Q: The target is the divalent-cation tolerance protein CutA from a Euryarchaeota archaeon: MSGQICIIKTTLPGDWLEAEVGAFSQQMLDAGAACVQHSAIRSVYRWEGEVTSSPEWDLQLKIAVSKLQIILTALHQYHPYDTPQIVWTIADSTDEYSEWVSRSTVE

The starting nanobody, numbered sequentially along its chain, is: QVQLQESGGGLVQPGGSLRLSCAASGFISDRSVDSWVRQAPGEGREWVSSIIRRNGTTYYADSVKGRFTIARDNVKNTLYLLMDSLKSDDTAVYYCARGSADTRRKSWGQGTQVTVSS

Folding the sequences together gives this model.
Amino acid sequence: MSGQICIIKTTLPGDWLEAEVGAFSQQMLDAGAACVQHSAIRSVYRWEGEVTSSPEWDLQLKIAVSKLQIILTALHQYHPYDTPQIVWTIADSTDEYSEWVSRSTVE
Amino acid sequence: QVQLQESGGGLVQPGGSLRLSCAASGFISDRSVDSWVRQAPGEGREWVSSIIRRNGTTYYADSVKGRFTIARDNVKNTLYLLMDSLKSDDTAVYYCARGSADTRRKSWGQGTQVTVSS
């Protein structure tokens, strides 16, 4: 469908160096992602009965919908967690942006 | 508490090779990466290479791709950096950094000096 992209969200451990986050992001681009954005966040969650607050990197990937399975495979290969957060949504976009995302896919 | 000890540095001529080692005592996190970082005189720290503990996937900085190899020995709990085709620009103190499960922070060694000089 014209004007749609896929947005994938994942996290990386906060003790990763920014250069390591960059290397991970490059692997996602090589796998066909059009754009990878990251920011430092703090995650709050329950672990082993206790509320934990820890730093993480939040990552958002912009991909063509057709590339979802290829990118999921790359995420599994490069991700440090056994059970990483991998959540996605299909999003409407301007036609120009969805076309750019599709053209950024490596043939 | 994780204690880290680097070794294997030294003086080498351009084109030479060295193997750095980083032995760990204590529990290393399974959720982080093991890393080598270097610092040349008068410069900031530069990331060199990392290896994912879960599956052994490796990352390299562009400046060292094809010349350096990161490896891990889980039996000896030791991280290695095999350095080939060394250049004067590789002169630096090399540090290993390994994640601690107890603190959720990287632990750092004291560093080992590598000097590439003709």

A: All structures and binding effects here are predictions, not measurements.

Q: What does T57N/Y59A do to the nanobody?

A: Predicted binding is far weaker, so the starting design remains the baseline. There, binder T57 and Y59 hydrogen-bond to the target backbone at Q77 and Y78, and the tyrosine lies against target W16, A23, F24, Q27 and Y78. The mutant cannot be placed reliably, perhaps because it loses that broad contact.

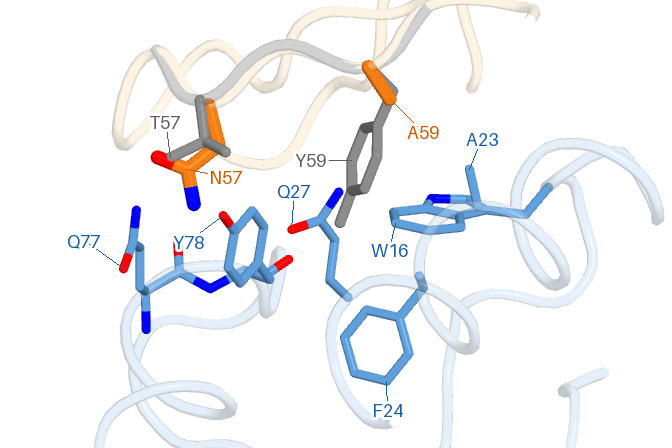
T57N/Y59A on the earlier pose near target W16, Q77 and Y78, with old side chains gray, new ones orange and target residues blue. In every panel, a dashed line is a polar contact in that particular model; the text follows the consensus of the predictions, so the two can differ.

Q: What about A101G/R105S?

A: The modelled interface improves, and this mutant becomes the baseline. Binder A101 has no steady contact, whereas the G101 backbone hydrogen-bonds to target D15, possibly helped by glycine's flexibility. Position 105 only grazes D15 either way. Elsewhere, binder R54 gains a salt bridge to target D82, and binder Y59 trades its contacts with target Y78 for a hydrogen bond to Q27.

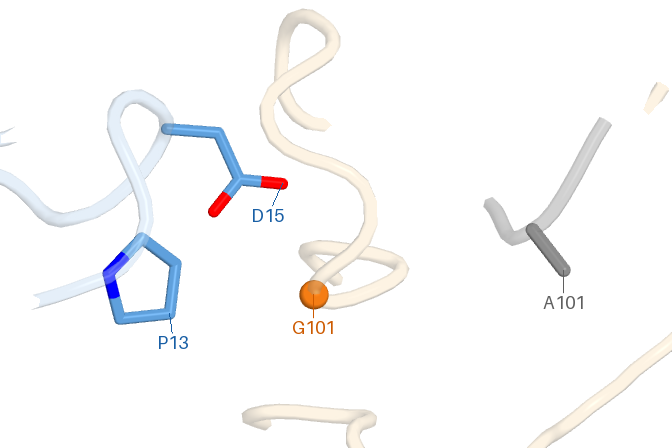
A101G near target P13 and D15, with the old binder laid onto the new pose.

Q: And Y59E/K106D?

A: By the model, it is far less likely to bind, and it is dropped. In the baseline, binder Y59 meets target A23, F24 and Q27, while binder K106 pairs with target E20. No reliable pose emerges for the mutant; acidic target D15 and E20 may repel the added negative charge.

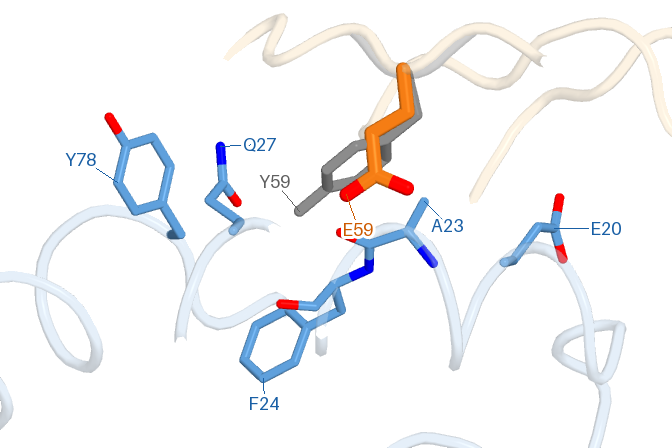
Y59E on the earlier pose near target E20, A23, F24 and Q27.

Q: How does S50R/Y59L fare?

A: It ranks far worse, so the baseline stands. Binder R50 replaces serine's hydrogen bond to target E20 with a salt bridge and touches W16. Binder L59 meets target Q27 and Y78 but gives up A23, F24 and the Q27 hydrogen bond. The pose shifts and binder S35 releases target E20, losses that apparently outweigh the new charge pair.

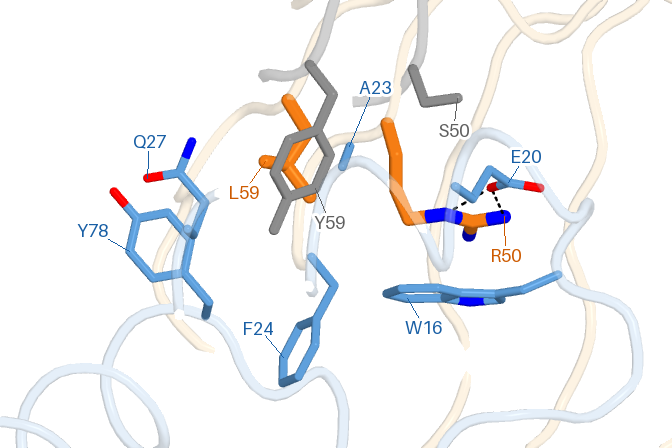
S50R/Y59L among target W16, E20, Q27 and Y78.

Q: What happens with T57W/T103V?

A: The pair is predicted to impair binding and is not kept. Binder W57 rests against target Q77 and Y78, where threonine makes little contact, and position 103 still only brushes target D15 and P55. These contacts do not explain the decline.

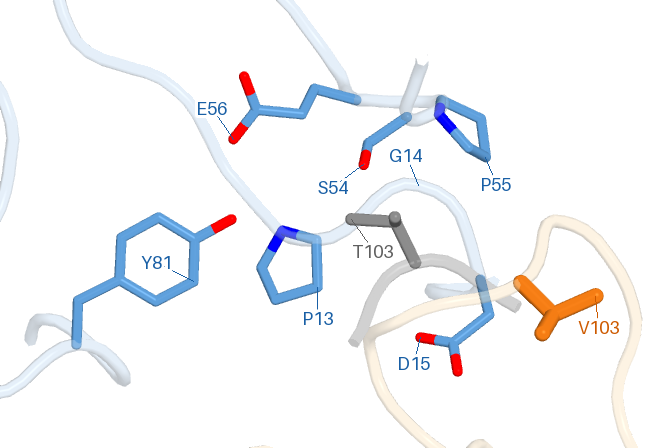
T103V near target D15 and P55.

Q: And R53W/K106R?

A: Predicted binding is about the same, leaving the baseline in place. Neither residue at binder position 53 holds a contact. Binder R106 keeps lysine's salt bridge to target E20 and adds a salt bridge and hydrogen bonds to D15. However, the pose moves and binder S50 loses target E20, which may offset the gain.

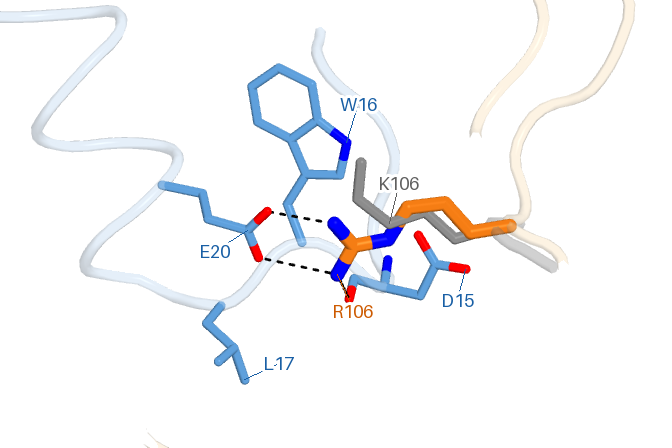
K106R near target D15, W16 and E20, with the old binder laid onto the new pose.

Q: What does R31Y/Y59I do?

A: The modelled interface deteriorates sharply, and both substitutions are discarded. Binder position 31 moves from target Y81 to P13, W16 and P80. Binder I59 touches target Y78 instead of A23, F24 and Q27. In the shifted pose, binder S35 and S50 both lose their hydrogen bonds to target E20.

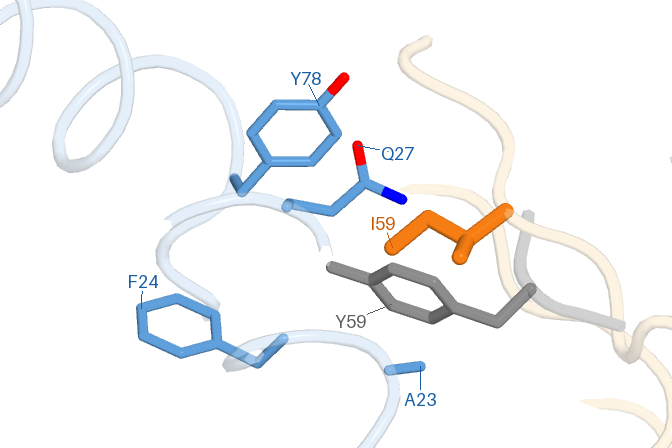
Y59I beside target A23, F24, Q27 and Y78.

Q: How about T103S/R104L?

A: It ranks about level, and the baseline stays. Binder S103 sits against target P55, which threonine only skims, while position 104 remains at the fringe of target D15. Binder K106 gains a hydrogen bond to the D15 backbone, without evident benefit.

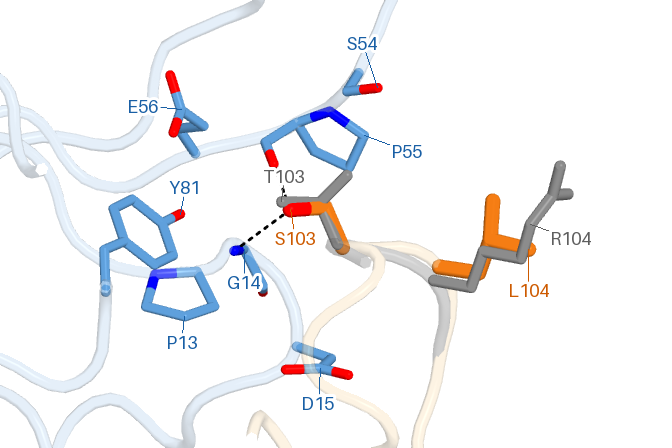
T103S/R104L near target D15, P55 and E56.

Q: What comes of D102K/K106R?

A: Predicted binding is stronger, making this the baseline. Binder D102 hardly contacts the target, but K102 forms a salt bridge with target D82. Binder R106 again bridges target D15 and E20 as the pose shifts. Since K106R brings no net gain alongside R53W, the charge reversal at 102 plausibly matters on this acidic surface, though it is not tested alone.

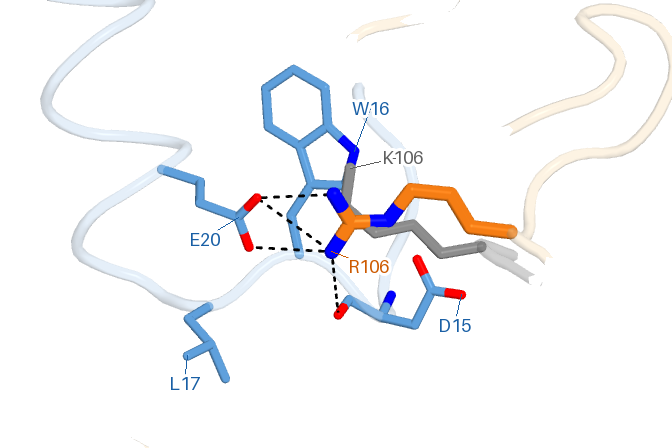
K106R beside target D15, W16, L17 and E20, with the old binder laid onto the new pose.

Q: And R31L/S105R?

A: This mutant is predicted to impair binding severely and is set aside. Binder R31 hydrogen-bonds to the backbone of target H76 and leans on P80; leucine's side chain cannot make that bond and scarcely reaches target D82. Position 105 stays peripheral. The pose shifts, breaking the hydrogen bond from binder Y59 to target Q27.

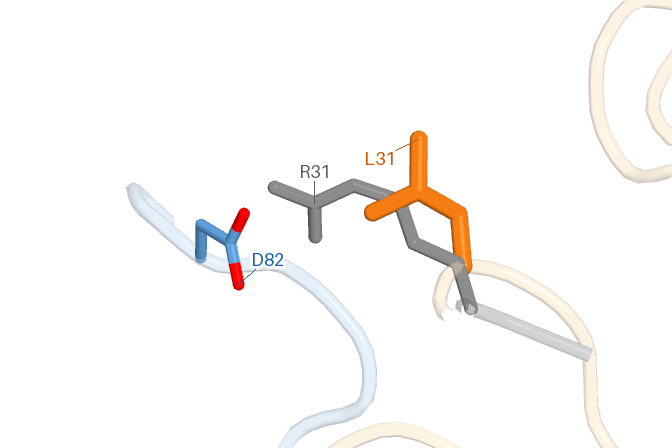
R31L near target D82, with the old binder laid onto the new pose.

Q: What if the pair is R31L/S50R?

A: It ranks worse, so neither is adopted. Binder R50 reaches target W16 and the E20 backbone, where serine contributes little. Binder L31 touches target D82 but again forfeits the H76 bond. That shared loss may contribute to both R31L outcomes.

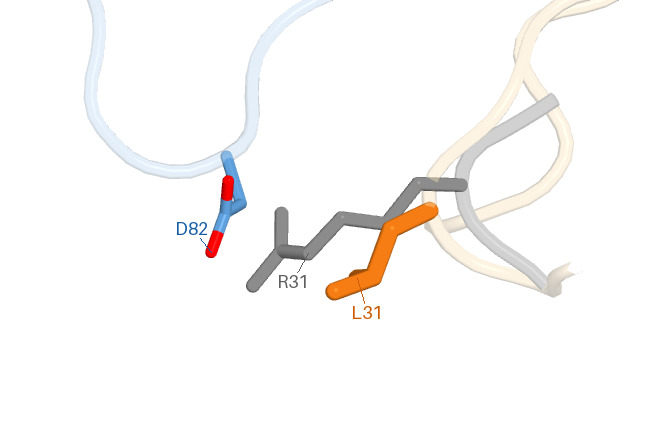
R31L and target D82, with the old binder superimposed on the new pose.

Q: How does Y59Q/K102L compare?

A: Predicted binding is essentially unchanged, and the baseline is retained. Binder Q59 loses tyrosine's hydrogen bond to target Q27 and only skims that helix. Binder L102 touches target D82 without lysine's salt bridge. New contacts, including binder V33 with target P80 and binder W47 with target A23, may compensate.

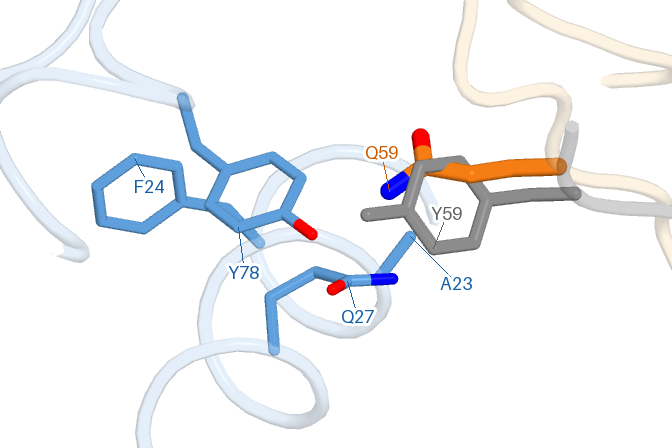
Y59Q near target A23, F24, Q27 and Y78.

Q: What about S35D/R104I?

A: The model makes it much less likely to bind, so it is dropped. Binder S35 hydrogen-bonds to target E20, whereas aspartate puts a like charge beside it, probably causing repulsion. Binder I104 touches target P13 and E56 but loses arginine's salt bridge to E56. Either substitution could be responsible.

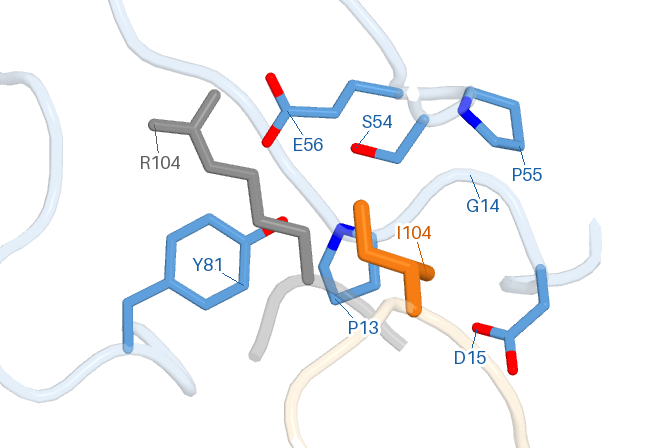
R104I near target P13, S54, E56 and Y81.

Q: And I52L/G99W?

A: The pair is predicted to improve binding and joins the baseline. Binder G99 has no steady contact, while W99 nestles among target P13, W16, P80 and Y81 and hydrogen-bonds to the P80 backbone. Position 52 touches target Y78 either way. An indole suits those proline and aromatic rings, so tryptophan seems the likelier contributor, although its effect is not isolated.

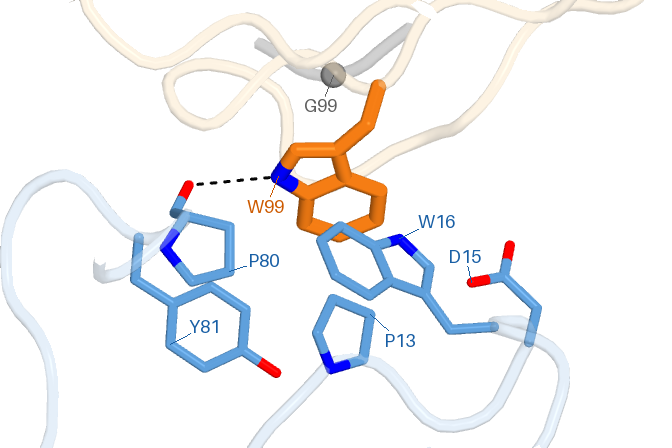
G99W among target P13, W16, P80 and Y81.

Q: What does S50A/Y59R do?

A: Predicted binding is much weaker, and the baseline holds. Binder A50 loses serine's faint contact with target E20. Binder R59 keeps tyrosine's contacts with target A23 and Q27 and even adds a hydrogen bond to Q27, so the contacts leave this large drop unexplained.

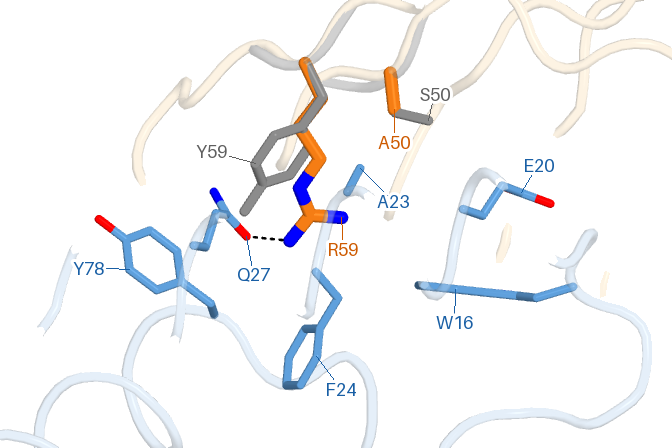
S50A/Y59R near target E20, A23 and Q27.

Q: How about R54Y/Y59K?

A: The modelled interface deteriorates greatly, so the mutant is not kept. Binder Y54 loses arginine's hydrogen bond to target H76, while binder K59 adds hydrogen bonds to target Q27 and the A23 backbone. Losses elsewhere may matter too: binder N55 releases the target Q77 backbone, and binder W99 leaves target P13 and W16.

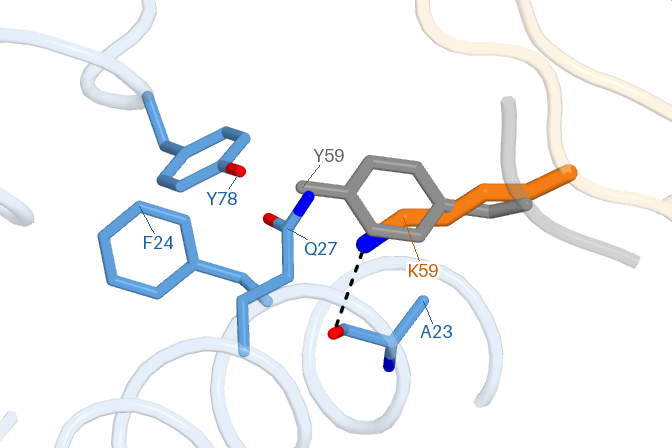
Y59K beside target A23, F24, Q27 and Y78.

Q: Which design is best overall?

A: The one carrying I52L/G99W/A101G/D102K/R105S/K106R, which ranks far better than the start and has a confidently predicted interface: QVQLQESGGGLVQPGGSLRLSCAASGFISDRSVDSWVRQAPGEGREWVSSILRRNGTTYYADSVKGRFTIARDNVKNTLYLLMDSLKSDDTAVYYCARWSGKTRSRSWGQGTQVTVSS

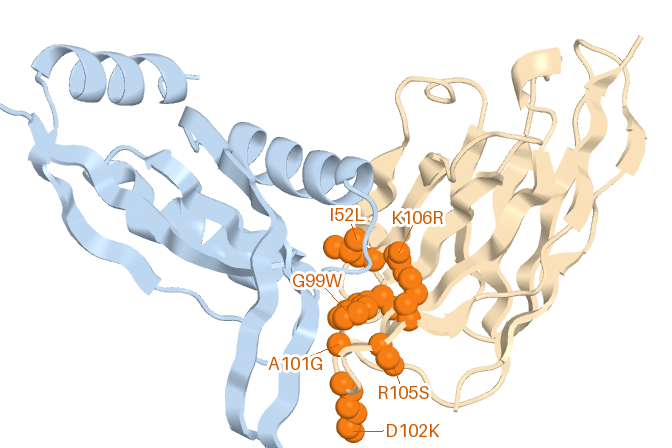
The final complex, with the target pale blue, the binder pale orange and side chains that differ from the start as orange spheres.

Q: What does this target want from a binder?

A: The predictions favor nonpolar contact combined with positive charges and hydrogen-bond donors. A large aromatic at binder 99 covers target P13, W16, P80 and Y81. Binder V33 meets target W16, binder V37 and R45 meet target L17, and binder L52 and T57 meet target Y78. Binder W47 and Y59 line the target helix from A19 to Q27.

Arginine at binder 106 pairs with target E20, while binder R31, R54, N55 and R104 hydrogen-bond along the target stretch from H76 to T83, mostly to its backbone. Binder G101 and K102 each arrive in a favorable pair, though neither is a main contact in the final model.

The predictions disfavor mutants with acidic residues at binder 35 or 106, near target E20, and those that replace R31 or R54 or put arginine at 50. Tyrosine is the safest choice at 59, where only the glutamine mutant holds level. Because every substitution comes with a partner, these preferences for single positions remain inferences.